Minibinder mutations against a Hyphomicrobiales invasion protein

The binder covered a patch of strands and adjoining loops on an invasion protein from Hyphomicrobiales. This surface combined a polar, glutamine-rich stretch, a group of prolines and other nonpolar residues, and a lysine-bearing strand.

Target sequence: MISLVPGIGAAQAQSGSQTASAASTLPGGASSLNETYRDWRVACAQQGTQKQCVLSQIQSQQNGQRVLAIELNAPSSNAVSGALVLPFGLALDSGVTFQIDEKPAMQPIRFRTCMPGGCLVTVNFDAPTLAALRAGSALKVKATADGGAIAPFSISLQGFGTALDRVGTLSR

Starting binder, 69 residues: QSLREQVLEAVRNDDVDALLRLSGKIGTMNIVVDGEEKIQVFDNATNQFLIAFKKKDLSPEILAILESQ

This is the structural model for those sequences.
């Protein structure tokens, strides 16, 4: 069993004086950051000059098993892209329909693939949609269960605008 | 009989004992969609979505059992 030798050798062998490769541009020079804005989380990691920030929301059952996760990249030109992961047991051919509060439902989106963590939908929110999300309360997600019944989901937009602004600032 | 059918039958018949026998096999999460409070039910072994119910359609005892999952 290769369980583990405590990281004695690696940590001890470092001269301990390696200059942090260029001070991180994250607050306090940290190499990572995690912040929570109501129902949304902001996470950044920086390695050298490579910095990546995302905002996300995860919903879980009472027993801790994940129901859904949405992760959005830093905004560019007032638009965002990312991924939504939904549970198994959905009729994949029916895709997913988004609706912000009582606004008209958006065009259906196809599932991209399923992986061990669930079934993936690639999301792209243009500038008008992003403005609606900032002003909204819920992003409704409607899928179809295997067998035809509606499988409804709802993503809270509480804290979304603040998290999005923060990710934009941190990504600069 | 699938787990989804067992859950539906127990709920449809307001059969508390049948639903209690499914404890441990299902997980649940509350949601609100279009102002309607719903509870989603999942297969605990596979993490698959099974079915959702409107909470207002459930007896208090059935709802309490589902919410405890």
């Amino acid at each position: 069993m290769i369980s583990l030798v405590p990281g004695i050798g690696a940590a001890q062998a470092q001269s301990g004086s390696q200059t942090a490769s260029a001070a991180s541009t994250l607050p306090g020079g940290a190499s990572s950051l995690n912040e929570t804005y109501r129902d949304w989380r902001v996470a950044c990691a920086q390695q050298g000059t490579q910095k990546q920030c995302v905002l996300s929301q995860i919903q879980s059952q009472q027993n801790g098993q994940r129901v859904l996760a949405i992760e959005l990249n830093a905004p560019s030109s007032n638009a965002v892209s990312g991924a939504l992961v939904l549970p198994f047991g959905l009729a994949l051919d029916s895709g997913v329909t988004f609706q912000i509060d009582e606004k008209p439902a958006m065009q259906p989106i196809r599932f991209r693939t399923c992986m061990p963590g669930g079934c993936l939908v690639t999301v792209n929110f243009d500038a008008p949609t992003l403005a609606a999300l900032r002003a909204g309360s819920a992003l409704k997600v409607k899928a179809t269960a295997d067998g035809g019944a509606i499988a409804p989901f709802s993503i809270s937009l509480q804290g979304f605008g603040t998290a999005l602004d923060r990710v934009g600032t941190l990504s600069r | 009989q699938s787990l989804r059918e067992q859950v539906l039958e127990a709920v449809r018949n307001d059969d508390v004992d049948a639903l209690l026998r499914l404890s441990g096999k299902i997980g649940t999460m509350n949601i609100v969609v279009d102002g309607e409070e719903k509870i989603q039910v999942f297969d605990n072994a596979t993490n698959q979505f099974l079915i959702a119910f409107k909470k207002k359609d459930l007896s208090p005892e059935i709802l309490a059992i589902l919410e405890s999952q």

All structures and binding outcomes here were predicted by computation, and none was measured. Each mutant was made from and compared with the reference, meaning the best design up to that point.

The first mutation, E67K, replaced a glutamate in the binder's third helix that only grazed target Q62. Predicted binding was far weaker, and the mutant could not be placed reliably on the target. Charge reversal may have mattered, but so faint a contact did not explain the loss.

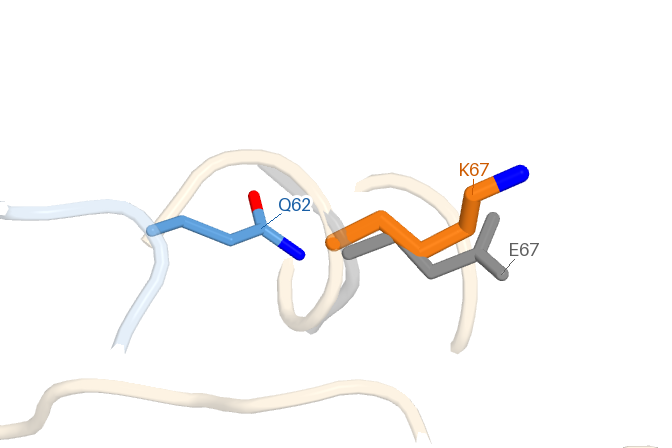
E67K near target Q62, with the old side chain gray, the new one orange and target residues blue, as in all close-ups. Throughout, dashed lines are the polar contacts of just the one model drawn; the description keeps to bonds found in a majority of the models.

T28F, M29Q and A52I came together. In the binder's first strand, T28 brushed target Q61 and Q62 while M29 lay against target Q59, S60 and V67; in the third strand, A52 rested on target P152. Predicted affinity fell sharply, leaving no trustworthy model of the complex. A polar side chain at 29 or crowding at 28 or 52 could each have contributed.

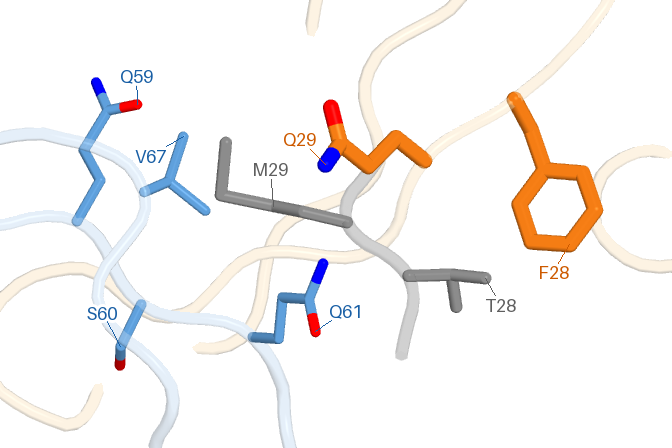
M29Q and T28F with target Q59, S60, Q61 and V67.

N44K changed a loop asparagine that hydrogen-bonded to target N63 and Q65, and also to Q65 through its backbone. Predicted binding improved, and this mutant became the reference. K44 kept only the backbone bond, which suggested that the asparagine's side-chain bonds were dispensable. The contacts did not show why lysine was preferred.

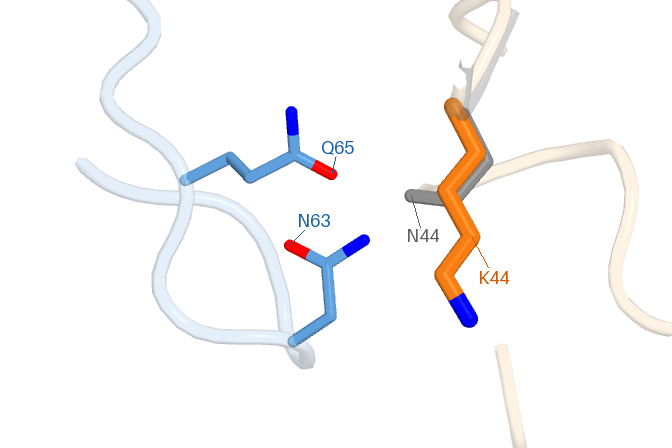
N44K with target N63 and Q65.

Q40S was paired with Q69E. Q40, in the second strand, bonded to the backbone of target P152 and leaned on target F153, while the terminal Q69 skimmed target Q62 and N63. The predicted effect was strongly negative, and no dependable binding mode emerged. Serine may have been too short to reach the target strand, though the added charge at 69 could not be excluded as a cause.

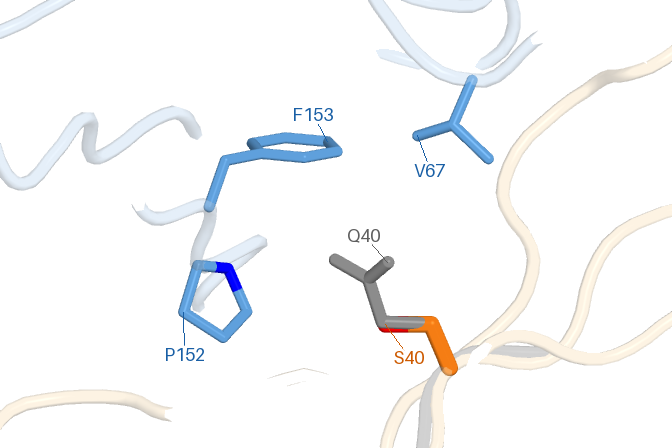
Q40S laid onto the earlier design's pose, with target V67, P152 and F153.

The next mutant combined K38W, Q40L and F49Y. In the second strand, K38 had marginal contact with target P152, and Q40 met target P152 and F153. The loop residue F49 sat against target L90, A145 and A151, with a backbone-to-backbone hydrogen bond to target F88. This mutant was predicted to bind more tightly, and all three mutations were carried forward.

W38 now covered target I150 and P152, and L40 covered target P152 and F153. Y49 kept the phenylalanine's contacts, reached target P87 and hydrogen-bonded to the backbone of target I150. Binder M29 lost touch with target Q59 and Q61, as did binder Q48 with target G89. Fuller burial of the nonpolar surface probably outweighed those losses, but no single mutation could be credited.

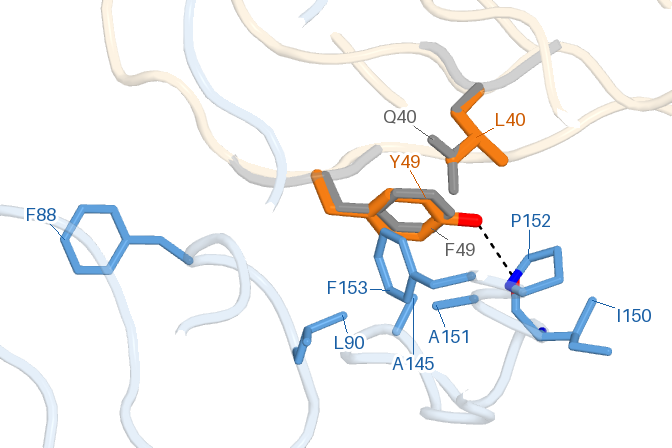
F49Y and Q40L with target F88, L90, A145 and I150 to F153.

Y49I then replaced that tyrosine, which spanned target P87, L90, A145 and A151 and bonded to target F88 and I150. Predicted binding was greatly reduced, with no reliable placement of the binder. Isoleucine is hydrophobic but shorter and branched, so the site appeared to need the reach and flat face of an aromatic ring.

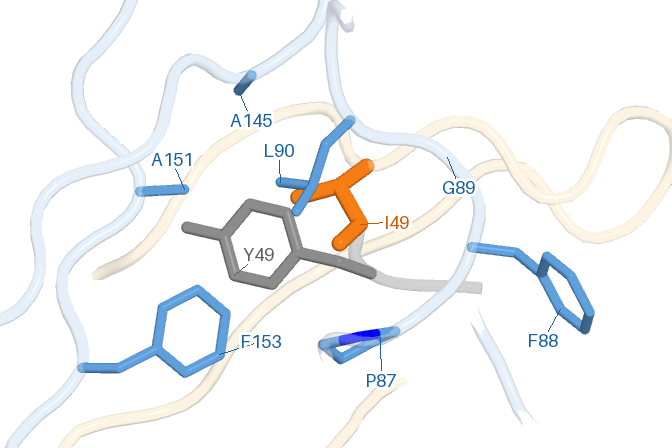
Y49I with target P87 to L90, A145, A151 and F153.

R4K and I31V altered a first-helix arginine that grazed target D146 and a first-strand isoleucine that rested on target P152. Predicted affinity increased, making this mutant the reference. K4 stayed peripheral, while V31 lay against target F153 and S154. Binder V33 gained contact with target P152 and binder D34 gained a salt bridge to target K142, although Y49 lost its bond to target I150. The smaller valine may have let the strand settle differently, but it was not tested apart from R4K.

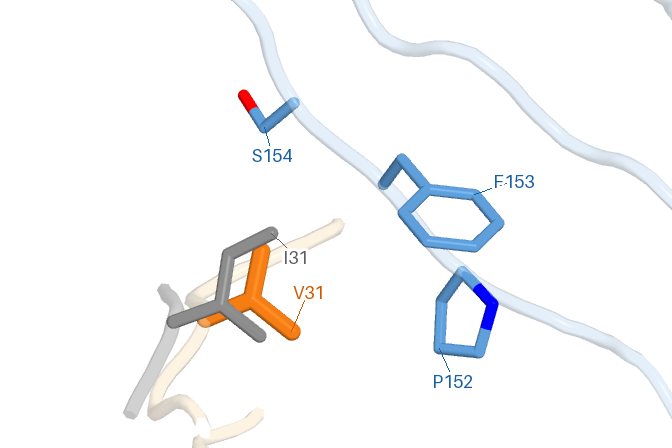
I31V with target P152, F153 and S154.

E67K was tried again on this reference, where E67 still only brushed target Q62. Predicted binding was weaker. K67 made the same faint contact, and binder A52 lost its contact with target P152. Lysine had now been unfavorable in two backgrounds, perhaps through longer-range electrostatics or an effect on the binder's own helix.

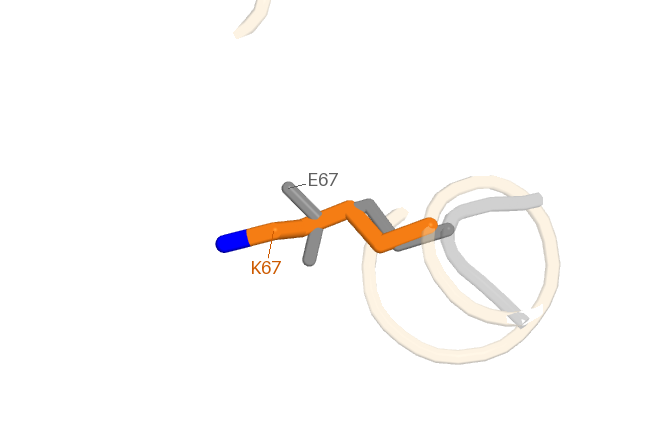
E67K, with no target residue near enough to be drawn.

V33Y, K44L and E67L were introduced together. V33, in the first strand, lay on target K140 and P152, K44 bonded through its backbone to target Q65, and E67 skimmed target Q62. The mutant was predicted to bind much more weakly. Y33 kept the valine's partners and L67 gained a backbone bond to target Q62, but L44 lost the bond to Q65 and binder D34 lost its bridge to target K142. Those polar losses may have contributed, though the responsible mutation was unclear.

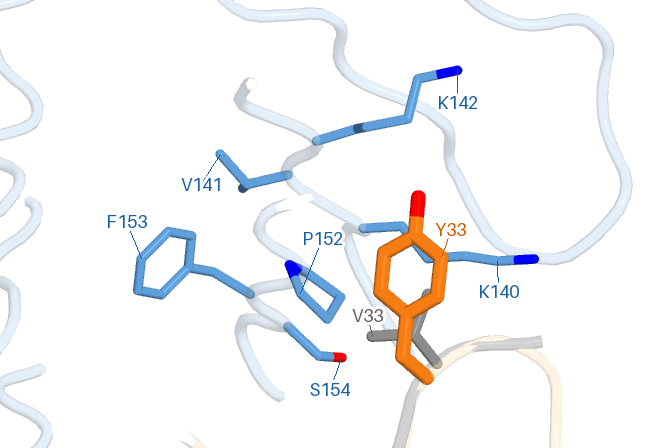
V33Y with target K140 to K142 and P152 to S154.

Another mutant carried I26V, G27A and F42M. In the first strand, I26 grazed target N63 and G27 grazed target Q61 and N63; in the second, F42 pressed against target Q61, V67 and P87. A large decrease in predicted affinity followed. V26 had no stable contact, A27 remained marginal, and M42 no longer reached target V67.

Binder N47 gained packing against target Q65, but binder T28, M29 and K44 lost their respective links to target Q62, S60 and Q65. Replacing a rigid ring with a flexible chain may have loosened this side of the interface, as might the changes at 26 and 27.

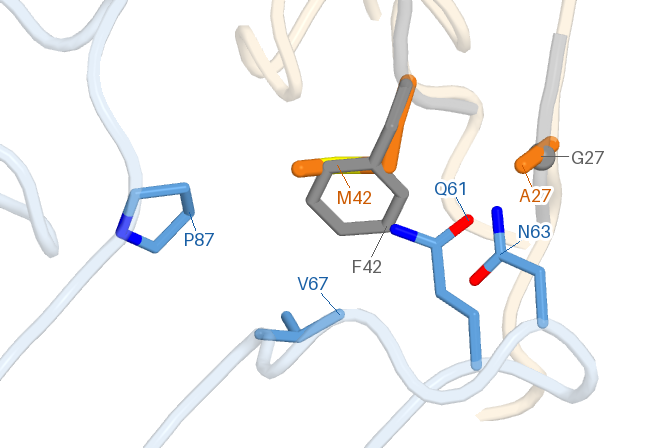
F42M and G27A with target Q61, N63, V67 and P87.

F42G, K44R and Y49R changed the ring over target V67 and P87, the lysine bonded to target Q65, and the tyrosine among target P87, L90, A145, A151 and F153. Predicted binding was far weaker, and the complex could not be modelled with confidence. Removing both rings and putting a charge at a nonpolar site was the likely cause, although the mutations were not separated.

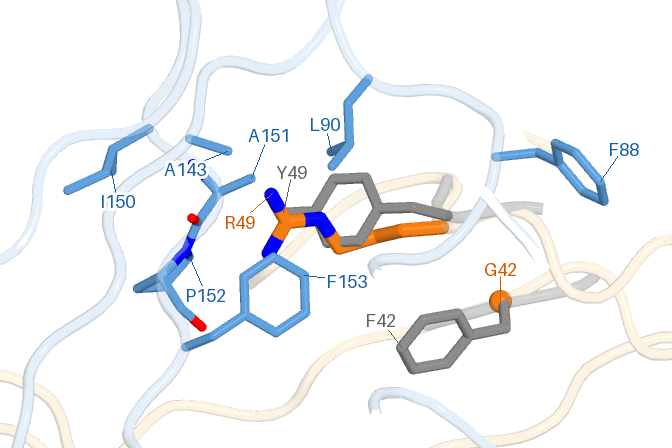
Y49R and F42G laid onto the earlier design's pose, with target F88, L90, A143 and I150 to F153.

G27F, W38F and K44I replaced the glycine near target Q61 and N63, the tryptophan on target I150 and P152, and the lysine at target Q65. The predicted effect was large and negative. F27 reached target Q61, Q65 and V67, I44 kept the backbone bond, and binder V31 gained target P152. However, F38 lost target I150, and binder T28, M29 and F42 lost their respective links to target Q62, S60 and Q61. The ring at 27 may have displaced its neighbors, while the smaller ring at 38 covered less surface.

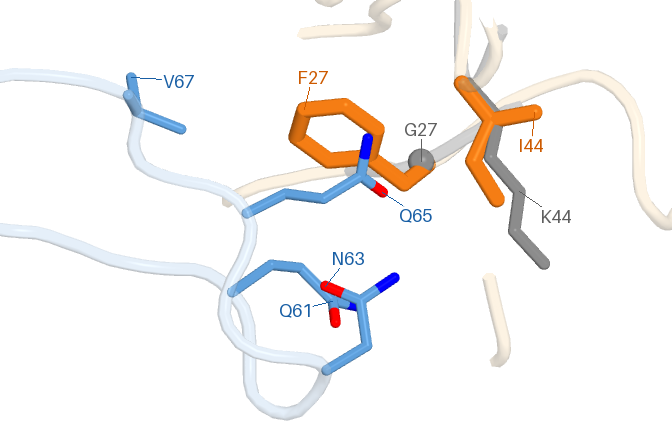
G27F and K44I with target Q61, N63, Q65 and V67.

D34E lengthened a loop aspartate that lay against target K140, formed salt bridges with target K140 and K142, and sat near the like-charged target E102. Predicted affinity decreased. E34 kept the lysine contacts and was no longer close to E102, so the contacts did not explain the result. The shorter, less flexible aspartate may have suited the loop better.

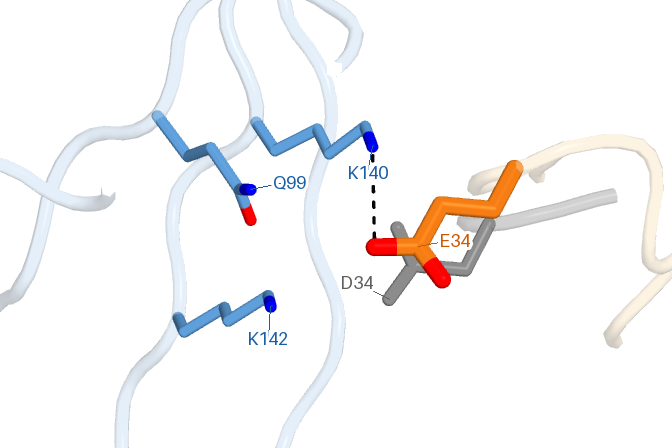
D34E with target Q99, K140 and K142.

Q48E changed a loop glutamine resting on target F88. Predicted binding was reduced. E48 held the same contact, which suggested that a negative charge beside the aromatic ring was less favorable than a neutral amide of similar shape.

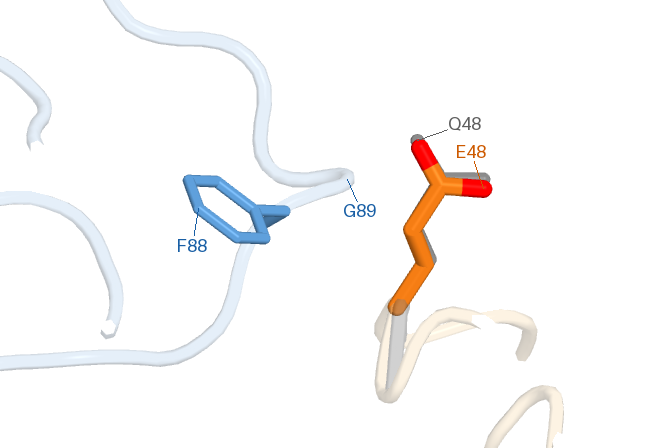
Q48E with target F88 and G89.

V31N, V33A and N47H were made together. V31 contacted target F153 and S154, V33 contacted target K140 and P152, and the loop residue N47 hydrogen-bonded to target Q61 and the backbone of target R66. The predicted effect was negative. N31 bonded to the backbone of target P152, A33 kept only P152, and H47 shifted to bond with and lie against target Q65.

Binder V32 and Y49 gained hydrogen bonds to target S154 and I150, respectively, while binder D34, L40 and K44 lost their links to target K142, P152 and Q65. The new bonds apparently did not make up for the lost packing and polar contacts.

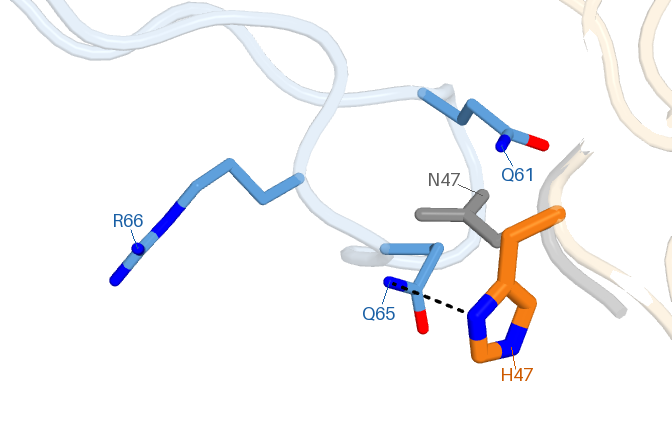
N47H with target Q61, Q65 and R66.

The best design overall carried R4K, I31V, K38W, Q40L, N44K and F49Y. Its predicted binding was far stronger than that of the starting design, and its interface was modelled with confidence.

Final sequence: QSLKEQVLEAVRNDDVDALLRLSGKIGTMNVVVDGEEWILVFDKATNQYLIAFKKKDLSPEILAILESQ

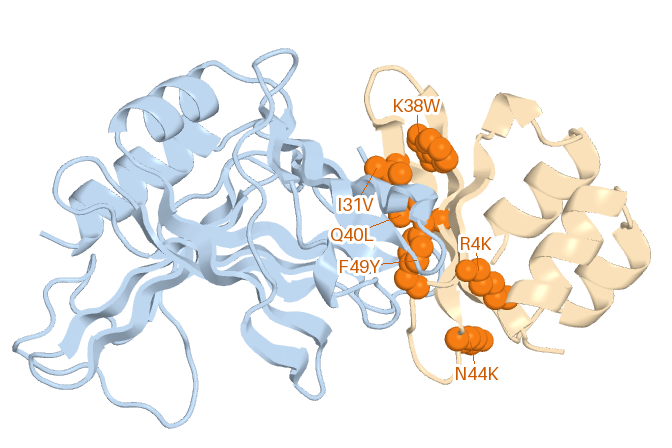
The whole final complex, with the target pale blue, the binder pale orange and side chains that differ from the start as orange spheres.

The predictions favored nonpolar cover over target I150, P152 and F153, supplied by binder V31, V33, W38, L40 and A52. They favored an aromatic ring at binder 49, against target P87, L90, A145 and A151, and probably another at 42, against target V67, though 42 was only changed in combination. Around this core, the preferred design placed an aspartate at 34 by target K140 and K142, a neutral glutamine at 48 on target F88, and a methionine at 29 on target S60 and V67. Hydrogen bonds from binder N47 and the backbones of T28 and K44 held the target's glutamine-rich stretch.

Single mutations argued against isoleucine at binder 49, glutamate at 34 or 48, and lysine at 67. With less certainty, the combined mutants argued against added bulk at 27 and against small or polar replacements at the positions covering the target's nonpolar surface.